# Designing a minibinder for a bacterial plasmid stabilization protein

The target is a bacterial plasmid stabilization protein. Its binding site spans a face of beta strands and the neighbouring helices.

Target sequence: MYKLVVTELAHQDLDGIVSYIAIQLANPTAASDFLDEVDKCYGYLKSNPMMYSKCSDGRLEKEGYRKAVIKNYILVYKVYESDKIVIVLRFFYGARDYAKLI

Our starting minibinder has 69 residues and three helices: QSPIEIAEKVGRDFAKEFGDDESKPVIVSMDKYNELRQFVRDYIDAANKGDKKKIAETIAKLLAKLAAQ

Here is the predicted structure of the unmutated complex.
């Protein structure tokens, strides 16, 4: 079982995504569905954080960053295996925002 | 070193590498995540009841939260 920790920046990303769906799109049901998927992803990260792919970009891959796809969003995280820690770093909207990181 | 200290360092390293704000690599409590989930549940409940005042109150709370970031 891994300890899941979430950075303030990742939570700010999540707040922004949820706010966009719930308020700007006026679709709180879709925001709830998205959060249900995030919750499942957090569960998987705690039990088997290696199940998702490494980032394929050479710089991100070399530093050991991983990604999980959640609907149209990408969760970026890192695993410290010796300490059993999973660190959630960012949520990005789709390949466009993720590509800016690469 | 503690899990929190490790995670804060990783957050700073990531921010430095990718041009994000290095001054905010703080680890947040899962209480913040749970609050976000509760906001969405409250919004849906208010919408299902047609409670326009409660909908407006829920939206105002989230907007105030975002403005404080």
């Amino acid at each position: 079982m891994y300890k899941l920790v979430v950075t303030e920046l990742a939570h700010q990303d999540l707040d922004g995504i949820v706010s966009y769906i719930a308020i700007q799109l006026a679709n709180p049901t879709a925001a709830s569905d998205f959060l249900d998927e995030v919750d499942k992803c957090y569960g998987y990260l705690k039990s088997n954080p290696m199940m998702y792919s490494k980032c394929s970009d050479g710089r991100l891959e070399k530093e050991g960053y991983r990604k999980a796809v959640i609907k149209n969003y990408i969760l970026v995280y890192k695993v410290y295996e010796s300490d059993k820690i999973v660190i959630v770093l960012r949520f990005f909207y789709g390949a466009r925002d993720y590509a800016k990181l690469i | 070193q503690s899990p929190i200290e490790i995670a804060e360092k990783v957050g700073r390293d990531f921010a430095k590498e990718f041009g994000d704000d290095e001054s905010k690599p703080v680890i947040v409590s899962m209480d913040k995540y749970n609050e976000l989930r509760q906001f969405v549940r409250d919004y849906i409940d208010a919408a299902n009841k047609g409670d326009k005042k409660k909908i407006a109150e829920t939206i105002a709370k989230l907007l105030a939260k975002l403005a404080a970031q």

Every structure and binding outcome here comes from computation, not measurement. Each trial is compared with the parent, the best design so far.

## Trial 1: V10I

Say we engineer V10I into the binder. Gain, loss, or no real change in binding?

Prediction: Gain. In helix 1, Val10 lies against target Lys78, Tyr80, Ile87 and Leu89. Isoleucine keeps all but Leu89, so the contacts alone don't explain the improvement, though its extra carbon may fit more snugly. V10I joins the parent.

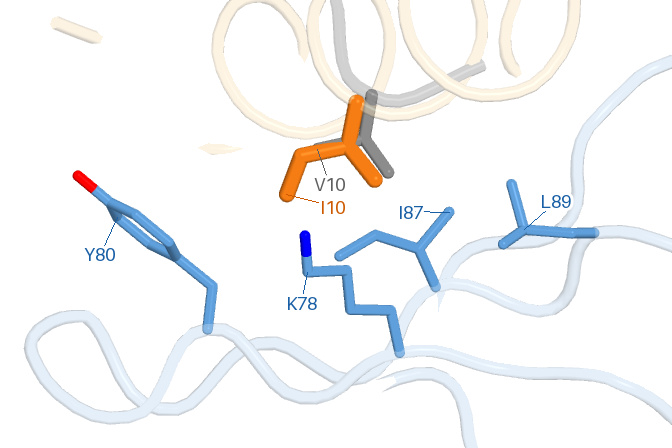
V10I, with the old side chain gray, the new one orange, and target Lys78, Tyr80, Ile87 and Leu89 blue. These views use one predicted model apiece and draw its polar contacts as dashes; the discussion ignores those that don't recur across predictions.

## Trial 2: K32L and Y33V

Would ordering K32L with Y33V give us a better binder?

Prediction: No, a far worse binder. In helix 2, either residue at position 32 touches target His11. Tyr33, however, rests against target Leu14, Val38 and Tyr42 and hydrogen-bonds to Asp39 and the Leu35 backbone, while valine only grazes them. That lost reach is the likelier cause, although the edits aren't separated. The parent stays.

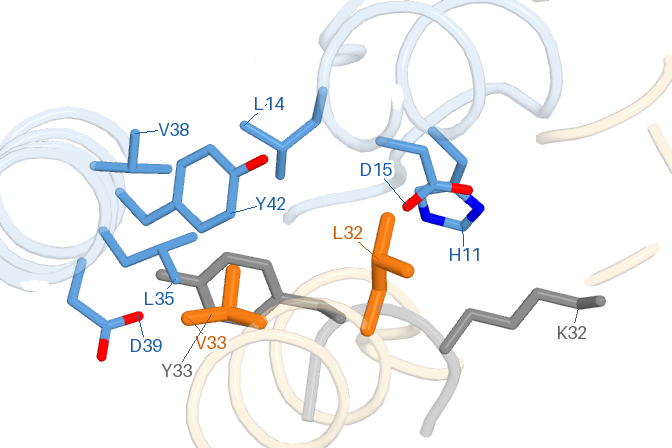
K32L and Y33V near target His11, Leu14, Leu35, Val38, Asp39 and Tyr42.

## Trial 3: P3D and K24H

Do P3D and K24H make this a better binder?

Prediction: No, a worse one. Early in helix 1, aspartate keeps proline's contact with target Lys3 but loses Ile85. In the binder's loop, histidine gives up Lys24's packing against target Glu8 and Gln12 and its hydrogen bond to Gln12. Either loss could matter, and we keep neither edit.

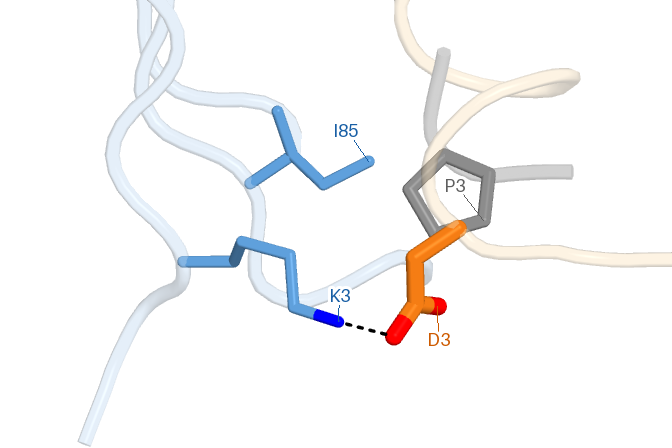
P3D beside target Lys3 and Ile85.

## Trial 4: D20Y and K24I

In what direction, if any, would D20Y with K24I move binding?

Prediction: Downward. In the loop, Tyr20 trades aspartate's salt bridge to target Arg90 for a hydrogen bond and reaches target Ile102. Ile24 loses target Gln12 and only brushes Glu8. Both losing pairs that replace Lys24 remove its hydrogen bond, which casts suspicion without proving a cause. The parent stands.

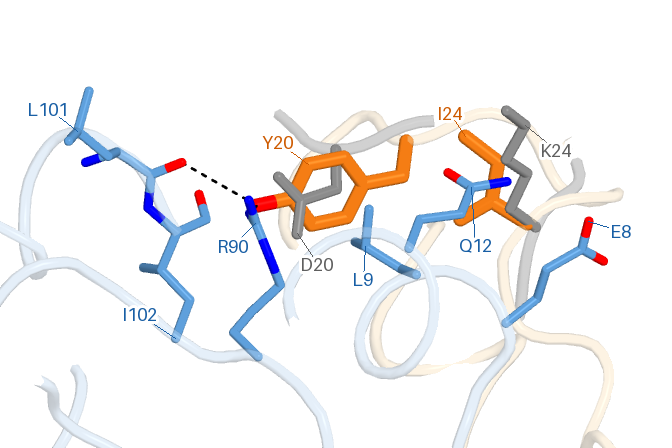
D20Y and K24I near target Glu8, Leu9, Gln12, Arg90 and Ile102.

## Trial 5: V26K

Suppose we introduce V26K. Gain, loss, or no real change?

Prediction: No real change. This loop residue hydrogen-bonds to target Glu8 backbone to backbone, which lysine can do just as valine does. The parent is unchanged.

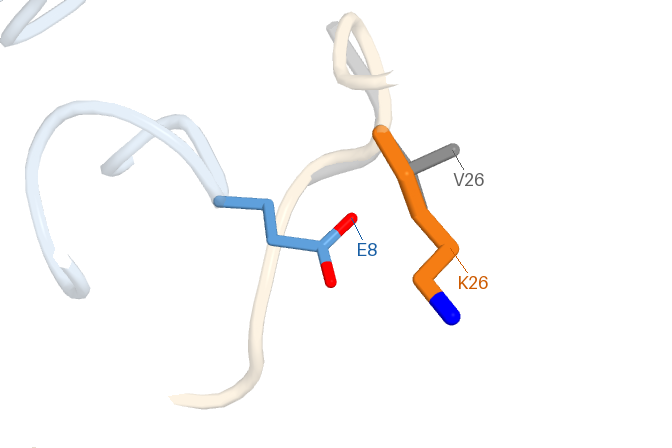
V26K beside target Glu8.

## Trial 6: V26K and L62Q

Would ordering V26K with L62Q improve on what we have?

Prediction: Yes, a better binder. In helix 3, Leu62 touches target Ser19 and Ile23. Glutamine still meets Ile23, and its amide hydrogen-bonds to target Asp15 and Ser19. Since V26K alone makes little difference, this polar match probably supplies the gain. Both edits go forward.

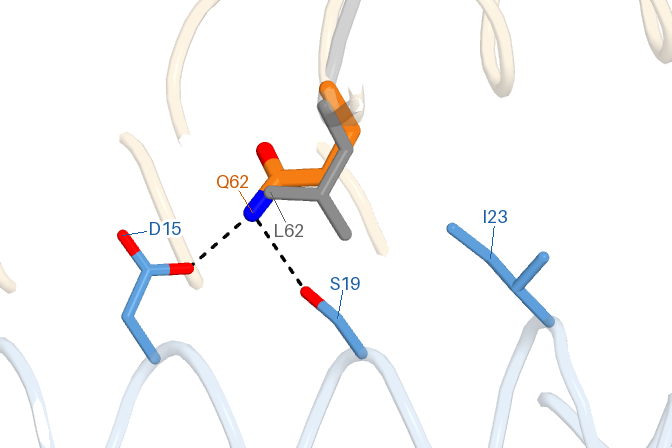
L62Q with target Asp15, Ser19 and Ile23.

## Trial 7: E22L

Does E22L make this a better binder?

Prediction: No, it's no different. Neither glutamate nor leucine at this loop position makes lasting contact with the target. We keep Glu22.

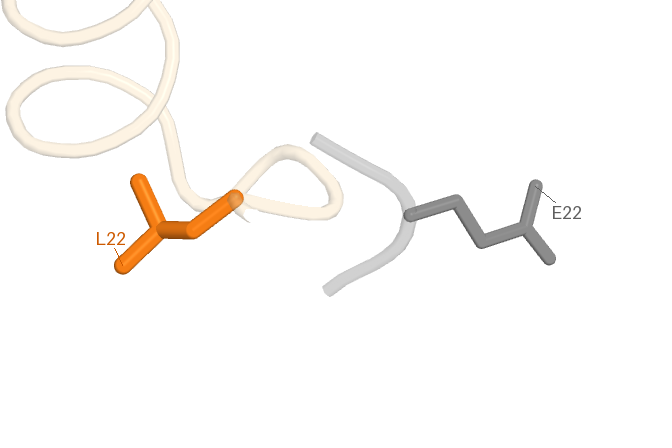
E22L, with the old binder laid onto the new pose and no target residue close enough to draw.

## Trial 8: I44V

Which way, if any, would I44V move binding?

Prediction: It stays put. Ile44 in helix 2 leans on target Pro28, and so does the smaller valine, suggesting the extra carbon is dispensable. Ile44 remains.

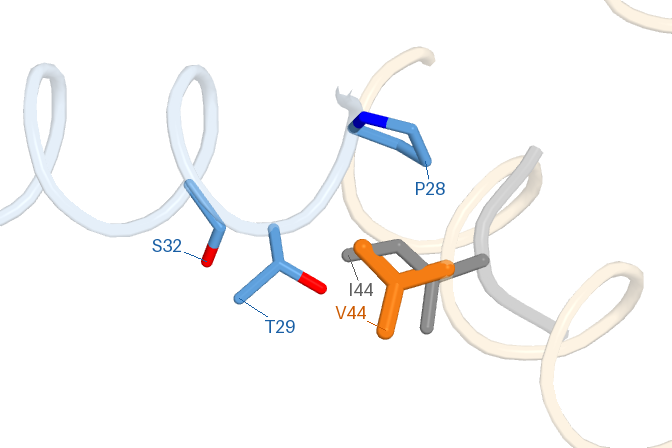
I44V near target Pro28, Thr29 and Ser32.

## Trial 9: Y43N and I44W

Say we build in Y43N and I44W. Gain, loss, or no real change?

Prediction: A large loss. In the parent's helix 2, Tyr43 covers target Ala22 and Pro28, and Ile44 also meets Pro28. The variant cannot be placed reliably, so its contacts are unknown. Asparagine may sacrifice nonpolar packing, or tryptophan may crowd the surface. We drop both.

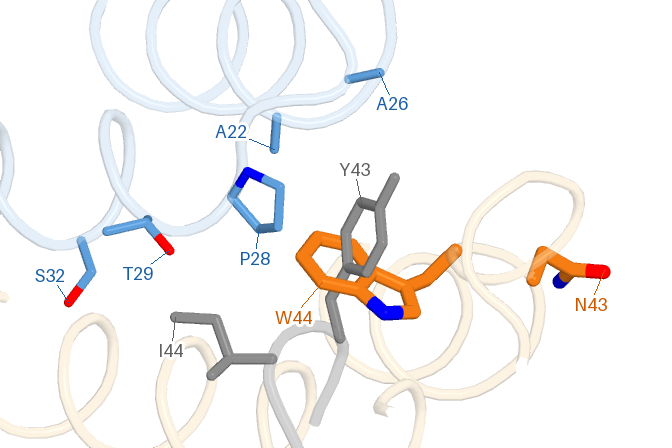
Y43N and I44W laid onto the parent's pose, near target Ala22, Ala26, Pro28, Thr29 and Ser32.

## Trial 10: L36F

Would ordering L36F give us a better binder?

Prediction: No, a far worse one. Leu36 in helix 2 nestles among target His11, Leu14, Asp15 and Val18. Phenylalanine exchanges Val18 for Leu35, while binder Lys32 and Val40 lose target His11 and Ala31, respectively. The rigid ring may be too bulky to let the helix settle. Leu36 stays.

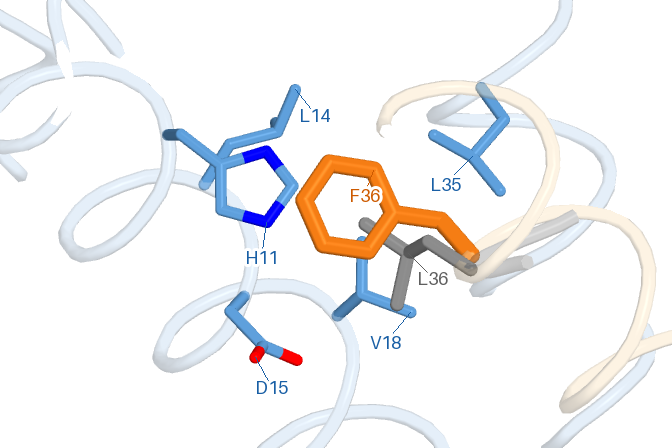
L36F among target His11, Leu14, Asp15, Val18 and Leu35.

## Trial 11: V28S and V40M

Do V28S and V40M improve this binder?

Prediction: No, it's about the same. In the loop, Ser28 keeps the backbone hydrogen bond to target Val6 but loses valine's packing there. In helix 2, Met40 extends beyond target Ala31 and Ser32 to Val18, Ala22, Pro28 and Leu35. The effects may cancel, or both may be small. Neither edit is kept.

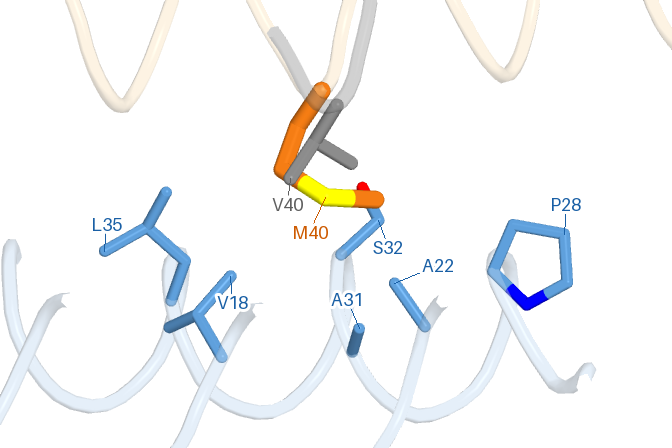
V40M among target Val18, Ala22, Pro28, Ala31, Ser32 and Leu35.

## Trial 12: Y43L

In what direction, if any, would Y43L move binding?

Prediction: No direction. Leucine covers target Ala22 and Pro28 as tyrosine does, so nonpolar packing seems sufficient here without a ring. The parent retains Tyr43.

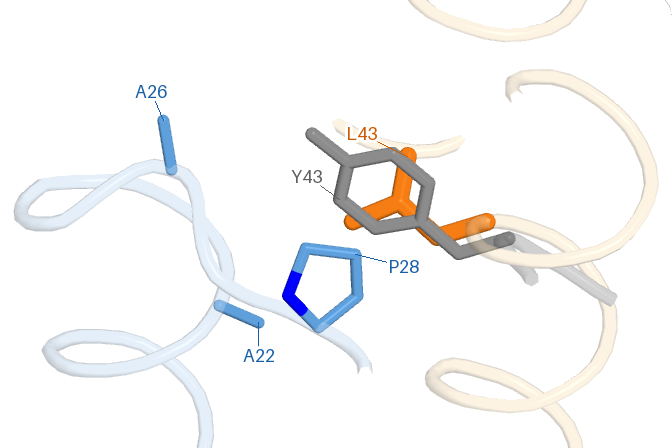
Y43L near target Ala22, Ala26 and Pro28.

## Trial 13: D20L and I44V

Suppose we combine D20L and I44V. Gain, loss, or no real change?

Prediction: No real change. Leu20 loses the salt bridge to target Arg90 but keeps Leu9 and adds Leu101, perhaps compensating. Val44 again preserves the contact with target Pro28. The parent stands.

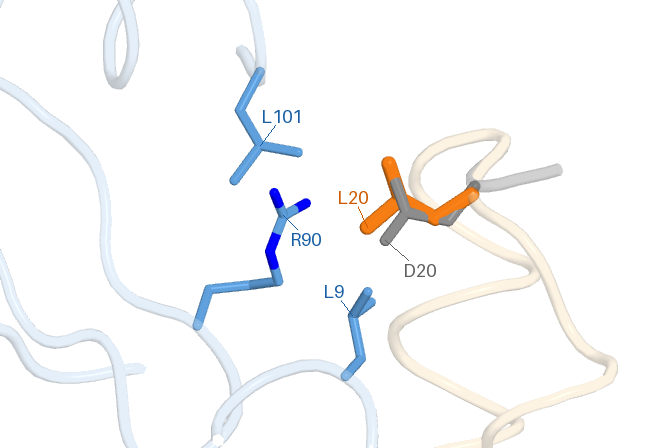
D20L with target Leu9, Arg90 and Leu101.

## Trial 14: P25A

Would ordering P25A improve on our parent?

Prediction: Yes, a better binder. Pro25 in the loop has no lasting target contact, and alanine only skims target Thr7. Next door, though, binder Lys24 gains backbone hydrogen bonds with target Glu8 and Leu9, plus packing against Leu9. Removing proline's constraint probably lets the loop align with the target's backbone. We carry P25A forward.

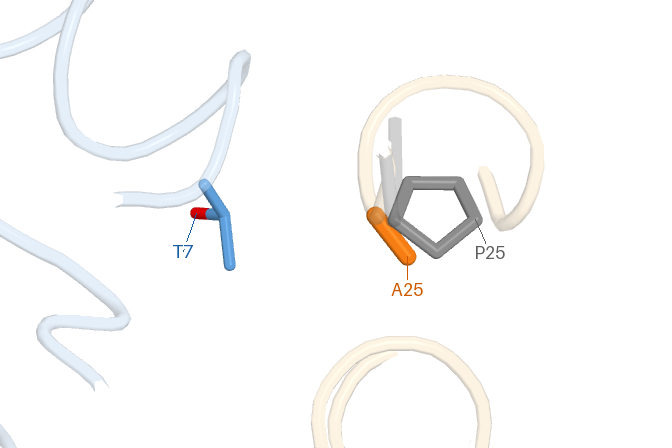
P25A beside target Thr7.

## Trial 15: D20Y

Does D20Y alone make this a better binder?

Prediction: No, an equivalent one. Tyrosine keeps target Leu9, adds Leu101, and replaces the Arg90 salt bridge with packing and a hydrogen bond. This points toward K24I as the problem in trial 4, although the parent has since changed. Asp20 stays.

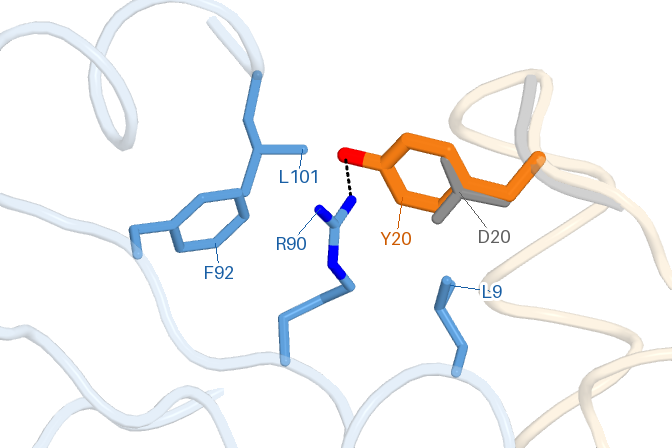
D20Y near target Leu9, Arg90, Phe92 and Leu101.

## Trial 16: R41S and K52E

Which way, if any, would R41S with K52E move binding?

Prediction: It stays put. These positions, in helices 2 and 3, make no persistent target contact before or after, which may explain why their charges matter little. Neither edit is adopted.

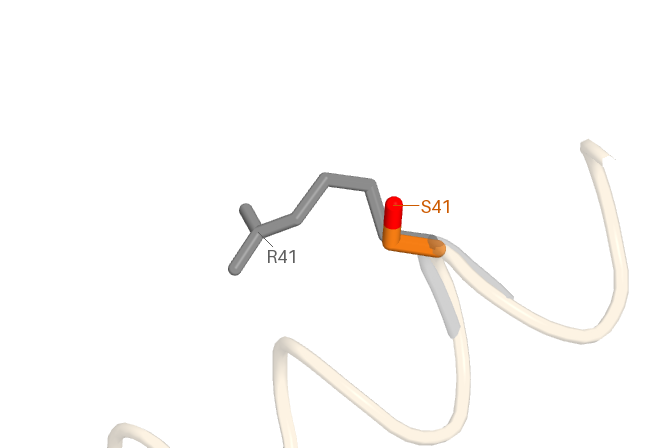
R41S, with no target residue close enough to draw.

## What does this target want?

The best design carries V10I, P25A, V26K and L62Q, and is predicted to bind far better than the start, with a confidently modelled interface.

Final sequence: QSPIEIAEKIGRDFAKEFGDDESKAKIVSMDKYNELRQFVRDYIDAANKGDKKKIAETIAKQLAKLAAQ

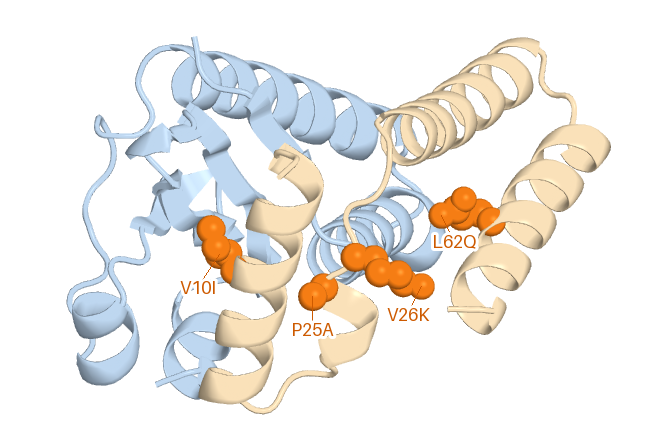
The final complex, with the target pale blue, the binder pale orange, and side chains that differ from the start as orange spheres.

Against the target's strands and nearby residues, the predictions favor a nonpolar face on binder helix 1, with isoleucine over valine at position 10. Ile6, Phe14 and Phe18 share that face but are untested.

In the binder's loop, they favor backbone pairing through positions 24, 26 and 28, with alanine rather than proline at 25 and probably lysine at 24. Positions 20, 22 and 26 appear tolerant.

Against the target's helices, they favor binder leucine at 36, probably tyrosine at 33, nonpolar packing from 43 and 44, and a hydrogen-bonding glutamine at 62. They argue against phenylalanine at 36 and against the pairs K32L with Y33V, Y43N with I44W, and P3D with K24H.